# A nanobody against a bacterial ABM domain protein, mutation by mutation

The target is a bacterial ABM domain-containing protein: MAVFAIFTYEVKPGRLNDFMAKLGEAASPKFNSEIMPQSVRLFRNTVPGPDTDSLILVIEYADMAAYGARTAFENQNSEWKQLFSSQPDSPEILRSVQLLTEFTP

The starting nanobody, numbered sequentially along its chain: EVQLVESGGGLVQPGRSLTLSCAASGFTIDFFWLGWYRQAPGKQRELVAAIFFYFTKYADSVKGRFTISRDNAKNSIYLQMNSLRPEDTALYYCAARNLRSFALYWGQGTQVTVSS

Computed backbone of the complex, before any changes:
């Protein structure tokens, strides 16, 4: 059963290009692992309200085991962790993370 | 079918310039991470330059000498190599990563030889 990791980011004013550069670095082949996500999509929240302009990163994994394997690689990779560490000068603020499966009643 | 075909390599003297080209087919380059790698004999393949959207990144050894660019109309990426040095001698590969599926594609490579 596919698993979807949903990252909701706030990007600081004027810092969109810096955040996109961070995402581009993350896409580098140097961060390949044996198990990779099946898809990655980036959305912009356009509904007027407190979450207007938030960026939503949706990552699809084949199943929970694939999610676990990729996450273990990320947690063991110091360069990956440094890339995404939360710092005062980081261009983004991670607001929430959800891990979802499709509801099929 | 996705293909990447490099061209423009050759033998040049130190201090001269070359332009490498990579023609993509089977996809449009708009939403791809694109890079140039090189591999010298007995060494590991290393990133030379990358382009993602309009953001570029360079290896420290080539900053100020090499420029990556793309032409979406020709579905191609380029590496302008100026002030070439003997240590730039390598097989140069074009790489493309689909940013949605993370599928990674490599070209066959083009040889650059800088000899005094």
């Amino acid at each position: 059963m596919a698993v979807f990791a949903i990252f909701t980011y706030e990007v600081k004013p004027g810092r969109l290009n810096d955040f996109m550069a961070k995402l581009g670095e993350a896409a580098s082949p140097k961060f390949n692992s044996e198990i990779m996500p099946q898809s990655v999509r980036l959305f912009r929240n356009t509904v007027p309200g407190p979450d207007t302009d938030s960026l939503i990163l949706v990552i699809e994994y084949a199943d929970m085991a694939a999610y676990g394997a990729r996450t273990a690689f990320e947690n063991q990779n110091s360069e990956w962790k440094q890339l995404f560490s939360s710092q005062p000068d980081s261009p983004e603020i991670l607001r929430s993370v959800q891990l979802l499966t499709e509801f099929t009643p | 079918e996705v293909q990447l075909v490099e061209s423009g390599g050759g033998l040049v003297q130190p201090g001269r310039s070359l332009t490498l080209s990579c023609a993509a087919s089977g996809f449009t380059i708009d939403f791809f991470w694109l890079g140039w790698y090189r591999q010298a004999p007995g060494k590991q393949r290393e990133l030379v330059a990358a382009i993602f959207f309009y953001f570029t990144k360079y290896a420290d050894s080539v900053k100020g000498r090499f420029t990556i660019s793309r032409d979406n109309a020709k579905n191609s990426i380029y590496l302008q190599m100026n002030s070439l040095r003997p240590e730039d001698t390598a097989l140069y590969y074009c790489a493309a990563r689909n940013l949605r599926s993370f599928a990674l594609y490599w070209g066959q490579g083009t040889q650059v030889t800088v000899s005094s």

Every structure and binding effect described here is a computational prediction, not a measurement.

## 1. W33->H

The W33->H variant is predicted to lose affinity for the target. In the starting design, W33 in CDR1 lies against the target's G24, A27, S28 and P29 and hydrogen-bonds to the G24 backbone. The variant cannot be placed reliably, but histidine's smaller, more polar ring probably covers this patch less well. W33 stays.

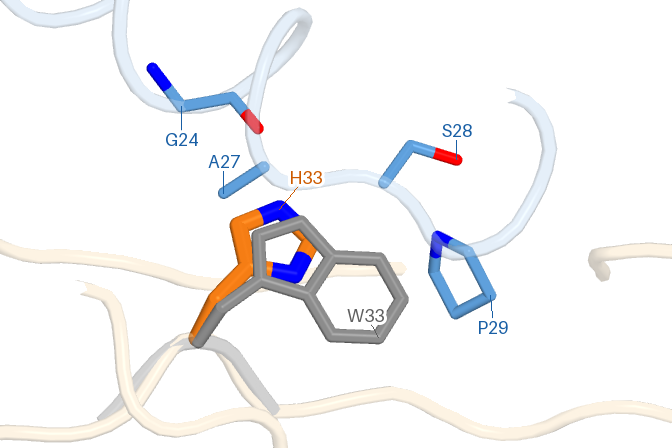
W33->H laid onto the earlier pose, with the old side chain gray, the new one orange and target G24, A27, S28 and P29 blue. Dashes in these pictures mark polar contacts in a single prediction; the description keeps to bonds found in a majority of the models.

## 2. R97->S + L104->Y

This variant is predicted to bind far worse than the start. Both positions are in CDR3: R97 hydrogen-bonds to the target's N32 and A27 backbone, while L104 rests on target P29. Serine has much less reach and tyrosine adds bulk, so either could be responsible, and their new contacts are uncertain. Neither is kept.

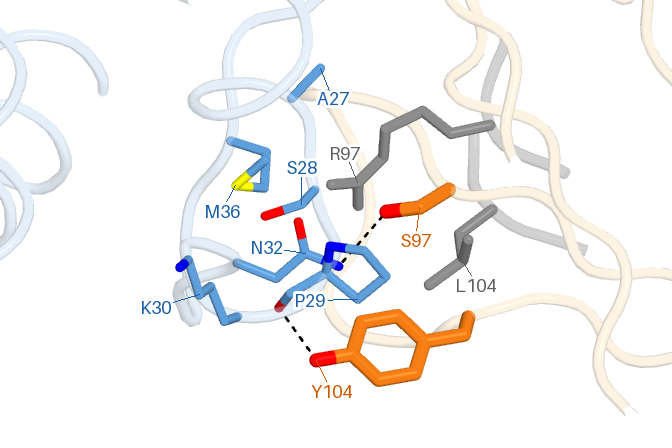
R97->S + L104->Y beside target A27, P29 and N32.

## 3. S101->R

Under S101->R, predicted binding is worse. S101 in CDR3 only grazes the target's P37 and Q38. A long, charged side chain may be hard to accommodate there, but without a dependable structure for the variant, the contacts cannot settle the cause. The start remains the best design so far.

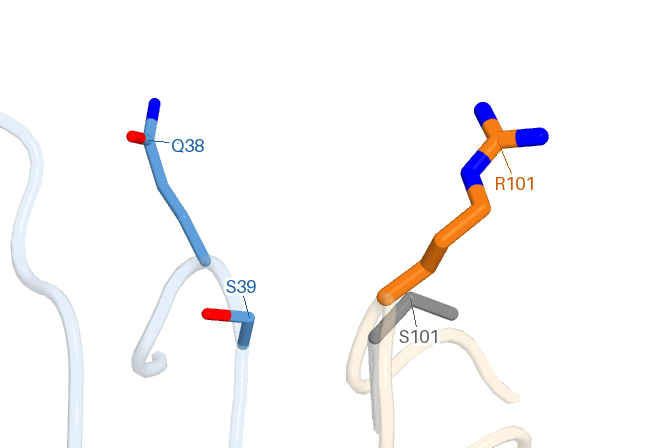
S101->R near target Q38 and S39.

## 4. F55->A + R97->Y

For F55->A + R97->Y, the computed verdict is an impaired binder. The pair removes a CDR2 ring that sits on target A21 and the arginine that bonds to target A27 and N32. Where the replacements settle is unclear, as is each one's share of the loss. The pair is dropped.

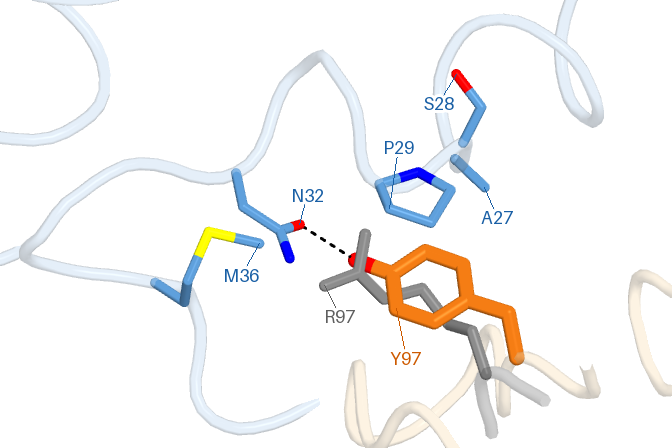
The R97->Y mutation with target A27, P29 and N32.

## 5. K57->A + F102->Y

This pair is expected to lose affinity and is set aside. K57 in CDR2 forms a salt bridge with target E25, though it also sits near the like-charged target K30. F102 in CDR3 nestles against target M36, P37 and V40. The variant has no reliable pose, but losing the salt bridge or pushing a hydroxyl into a greasy patch could each hurt.

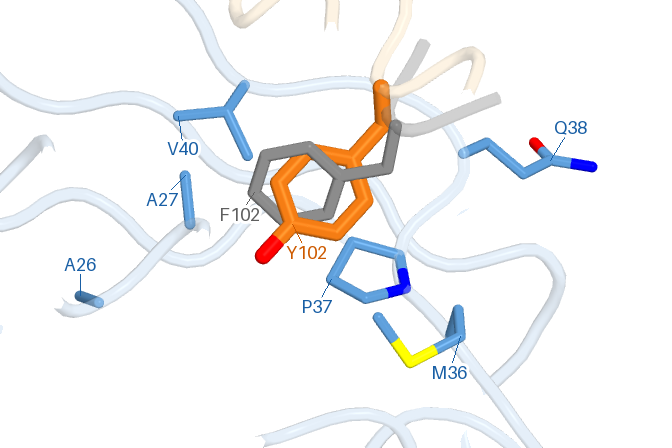
The F102->Y mutation among target M36, P37 and V40.

## 6. F55->G

The F55->G variant is predicted to bind about as well as the start. The ring's contact with target A21 gives way to a faint brush with N17 and A21. The backbone hydrogen bond to target V40 passes from binder R100 to L99, and binder K57 is no longer close to target K30. The ring looks dispensable, but with no clear gain, the starting design stands.

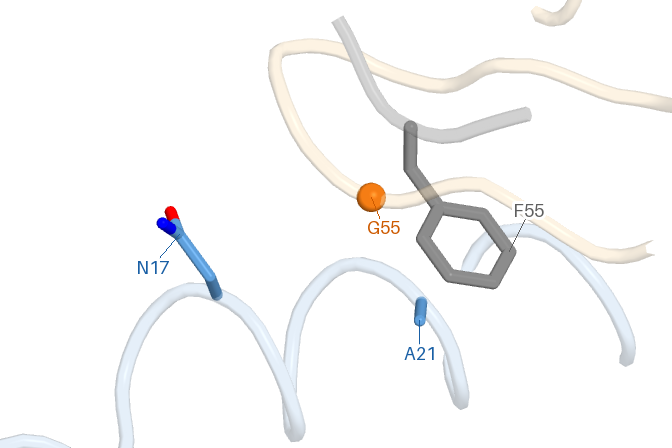
F55->G next to target N17 and A21.

## 7. F102->L + L104->Y

With F102->L + L104->Y, modelled binding is worse. The pair shrinks the side chain facing target M36, P37 and V40 and enlarges the one on target P29. Shape may matter as much as hydrophobicity here, though the new arrangement is uncertain and neither mutation can be singled out. Both are discarded.

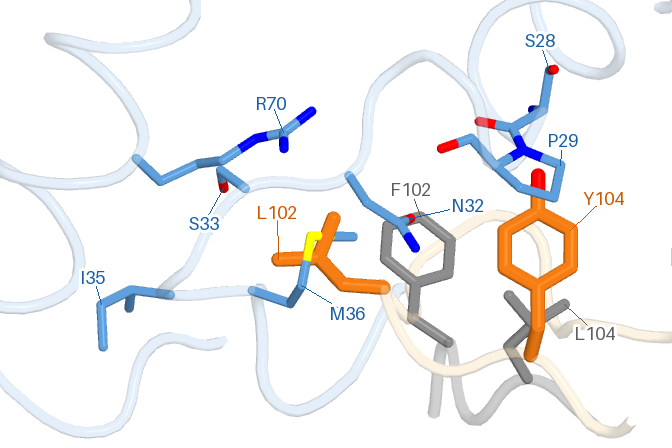
F102->L + L104->Y laid onto the earlier pose, with target P29, N32 and M36.

## 8. R97->G

The prediction for R97->G is a severely impaired binder, with no trustworthy pose. Glycine has no side chain to replace arginine's hydrogen bonds to target A27 and N32. Because this mutation comes alone, it points to R97 as an anchor of the interface, and the arginine is retained.

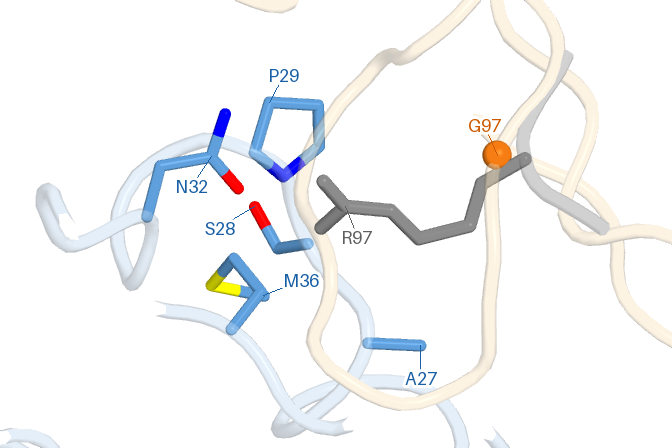
R97->G laid onto the earlier pose, near target A27, P29 and N32.

## 9. Y54->E

The Y54->E variant is predicted to gain affinity and becomes the best design so far. Y54 in CDR2 touches and hydrogen-bonds to target N17, whereas glutamate makes no lasting target contact. Elsewhere, binder W106 comes to rest on target P29. Releasing the tyrosine may let the nanobody settle differently, since the local contacts do not explain the gain.

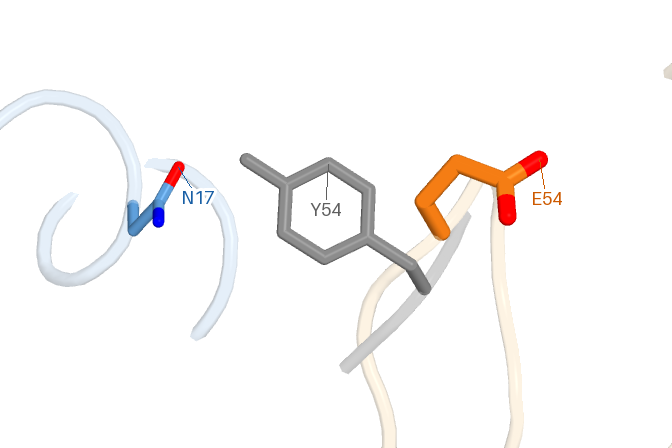
Y54->E beside target N17.

## 10. R97->S

Made on the design carrying E54, the R97->S variant is predicted to bind far worse and is rejected. Arginine here leans on target A27 and bonds to its backbone and to N32. The variant's placement is unresolved. Serine can form hydrogen bonds too, but it is probably too short to reach these partners.

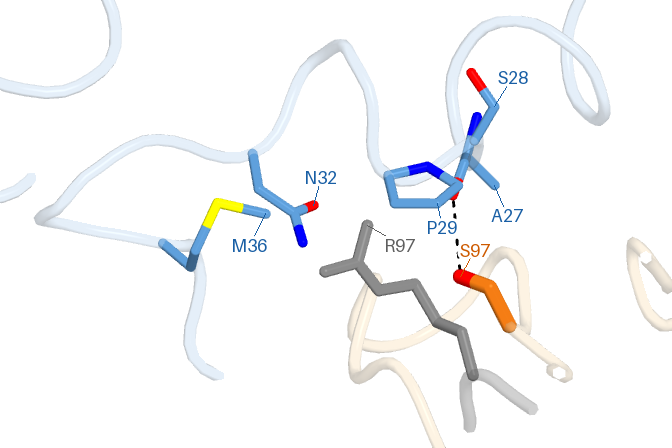
R97->S with target A27, P29 and N32.

## 11. L104->I

Under L104->I, computed binding is worse, so leucine stays. Both isomers contact target P29, but binder W106 loses its hold on that proline, while binder F55 picks up target A21. Isoleucine branches closer to the backbone, which may disturb how neighbouring side chains fit around P29.

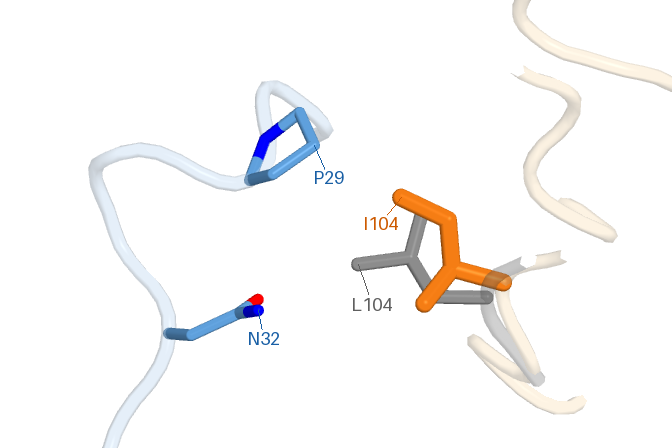
L104->I near target P29 and N32.

## 12. R97->H

For R97->H, the predicted verdict is a much weaker binder, and the mutation is dropped. No convincing pose shows histidine taking over the bonds to target A27 and N32. It is shorter than arginine and mostly uncharged, so polarity alone seems insufficient at this position.

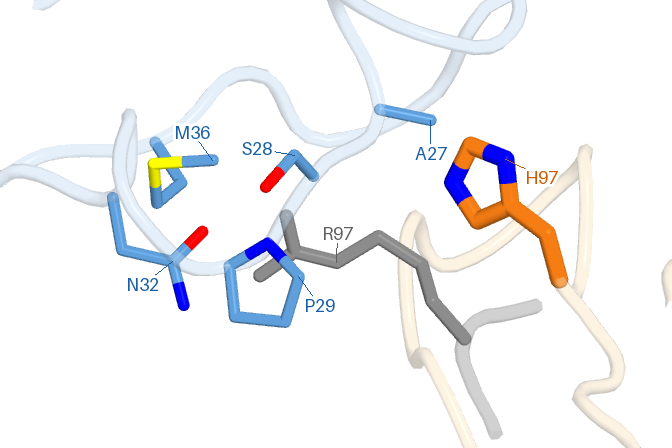
R97->H beside target A27, P29 and N32.

## 13. S101->N

The S101->N variant is expected to gain affinity and joins E54 in the best design so far. Like serine, asparagine only skims target P37 and Q38, but it also brushes S39, and binder F102 now presses against S39 too. A modest, neutral extension may suit this edge better than the long, charged arginine does.

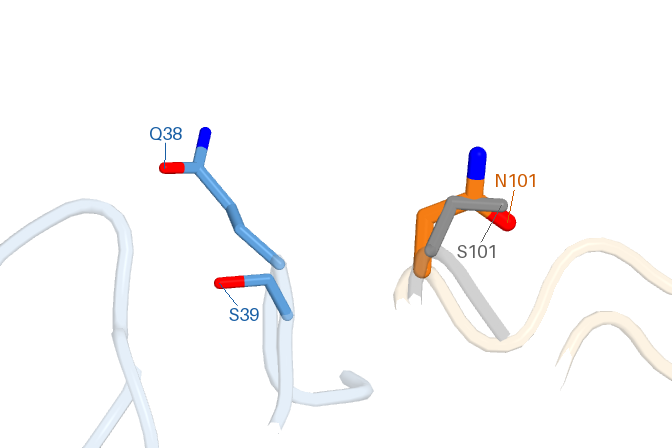
S101->N next to target Q38 and S39.

## 14. F32->A + F55->A

This variant is predicted to bind far better, and both alanines are carried forward. Position 32 in CDR1 has no persistent target contact before or after. At position 55, the ring lying on target N17 and M20 gives way to an alanine that touches A21 and hydrogen-bonds to N17 through its own backbone.

Binder F31 now meets target V40, R41 and L42, while binder R100 loses its backbone bond to V40 and binder F102 leaves S39. Removing the bulky rings may let the loops reseat and bring F31 onto the target's strand, but neither mutation can take the credit alone.

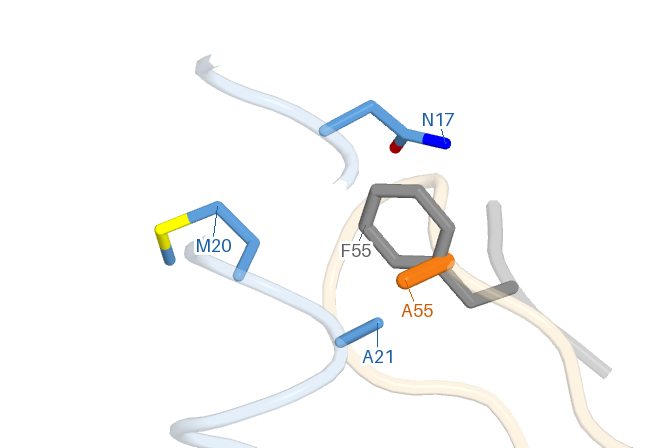
The F55->A mutation with target N17, M20 and A21.

## 15. R97->K

With R97->K, predicted binding is worse, so arginine stays. Lysine preserves the hydrogen bonds to target A27 and N32, and its length and charge may explain why it costs less than glycine, serine or histidine. Binder L99 and F102 gain contacts, but binder F31 loses target L42, W33 loses target G24, and A55 loses its bond to target N17, suggesting a shift across the interface.

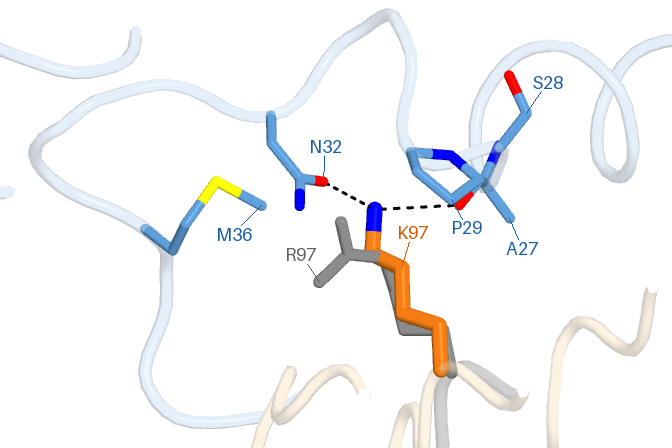
R97->K near target A27, P29 and N32.

## 16. A55->R

The computed verdict on A55->R is a greatly impaired binder. Arginine touches target N17 and A21 and even forms a salt bridge with D18. However, the backbone bond to N17 disappears and binder F31 loses target V40. The long side chain may prevent the close fit that alanine allows, so A55 is kept.

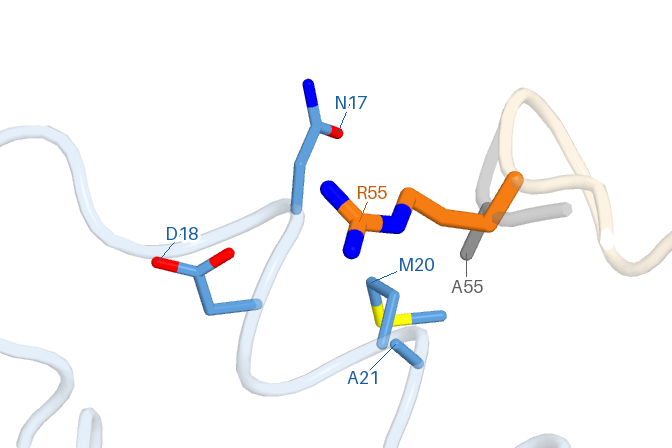
A55->R among target N17, D18, M20 and A21.

## 17. F102->G

The F102->G variant is predicted to lose affinity and is not adopted. Where phenylalanine covers target M36, P37 and V40, glycine makes only glancing contact with P37 and Q38. Binder A55 also loses its bond to target N17. Leaving the hydrophobic patch uncovered is the likely cost.

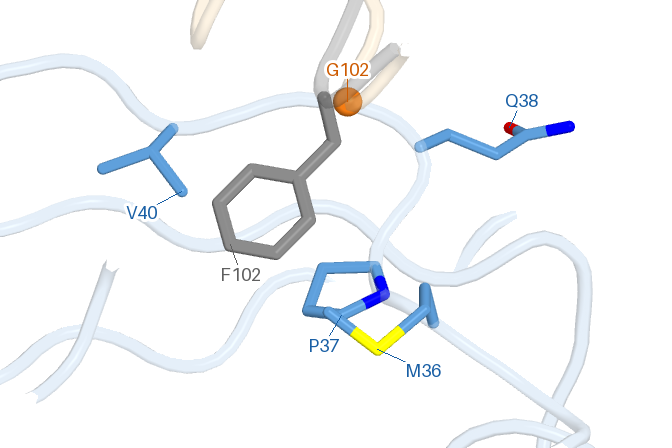
F102->G with target M36, P37, Q38 and V40.

## 18. F52->N

The F52->N variant is predicted to bind far worse. F52 in CDR2 spans M20, L23 and G24 on a target helix, whereas asparagine reaches only G24. Binder F31 also comes off the target's strand, and new contacts from binder E54 and R97 do not compensate. This nonpolar surface appears to need a large hydrophobic partner, and F52 remains.

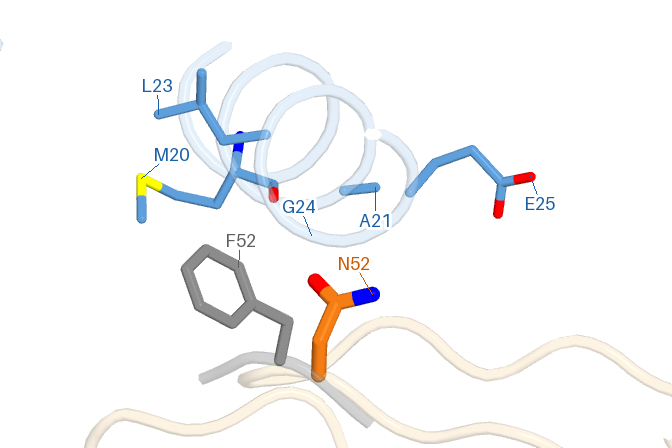
F52->N beside target M20, L23 and G24.

## 19. W33->L

Under W33->L, modelled binding is worse, and tryptophan is retained. Leucine still meets target G24, A27 and S28 but misses P29, and binder A55 loses its bond to target N17. Together with the histidine variant, this suggests that the breadth of tryptophan's ring system matters here.

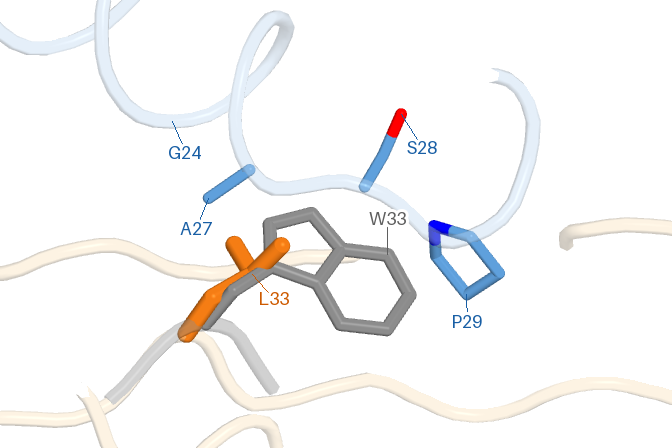
W33->L with target G24, A27, S28 and P29.

## What this target wants from a binder

The best design overall is variant 14, which carries F32->A + Y54->E + F55->A + S101->N and is predicted to bind far better than the start, with a confidently modelled interface.

Its sequence is: EVQLVESGGGLVQPGRSLTLSCAASGFTIDFAWLGWYRQAPGKQRELVAAIFFEATKYADSVKGRFTISRDNAKNSIYLQMNSLRPEDTALYYCAARNLRNFALYWGQGTQVTVSS

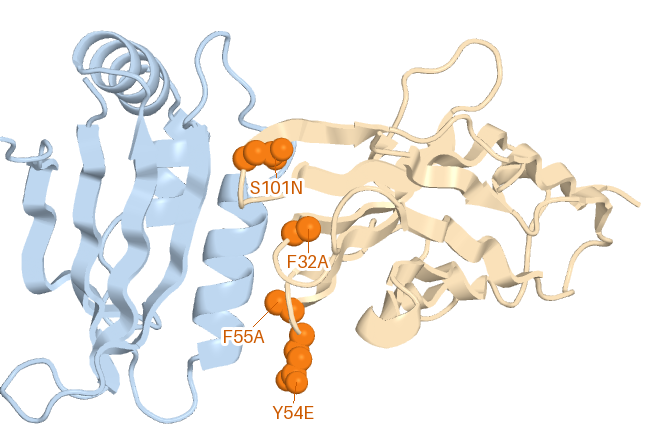
The final complex, with the target pale blue, the binder pale orange and side chains that differ from the start as orange spheres.

The predictions favor broad aromatic side chains on the target's nonpolar patches: binder W33 across G24 and A27 to P29, F52 on M20, L23 and G24, and F102 on M36, P37 and V40. They also favor a long, positive hydrogen-bond donor at binder position 97, preferably arginine, to reach target A27 and N32. Leucine is preferred to isoleucine at binder position 104, against target P29.

Other modelled contacts are not tested individually. Binder F31 lies along target V40 to L42, framework Y37 meets target P29, F53 meets target M20, K57 pairs with target E25, and the L99 backbone bonds to that of target V40.

Around this core, the predictions favor glutamate at binder position 54, asparagine at 101, and alanines at 32 and 55 taken together. They argue against shrinking W33, F52 or F102, replacing R97, or putting arginine at 55 or 101. An added salt bridge or hydrogen bond is worth judging by what happens to the rest of the interface.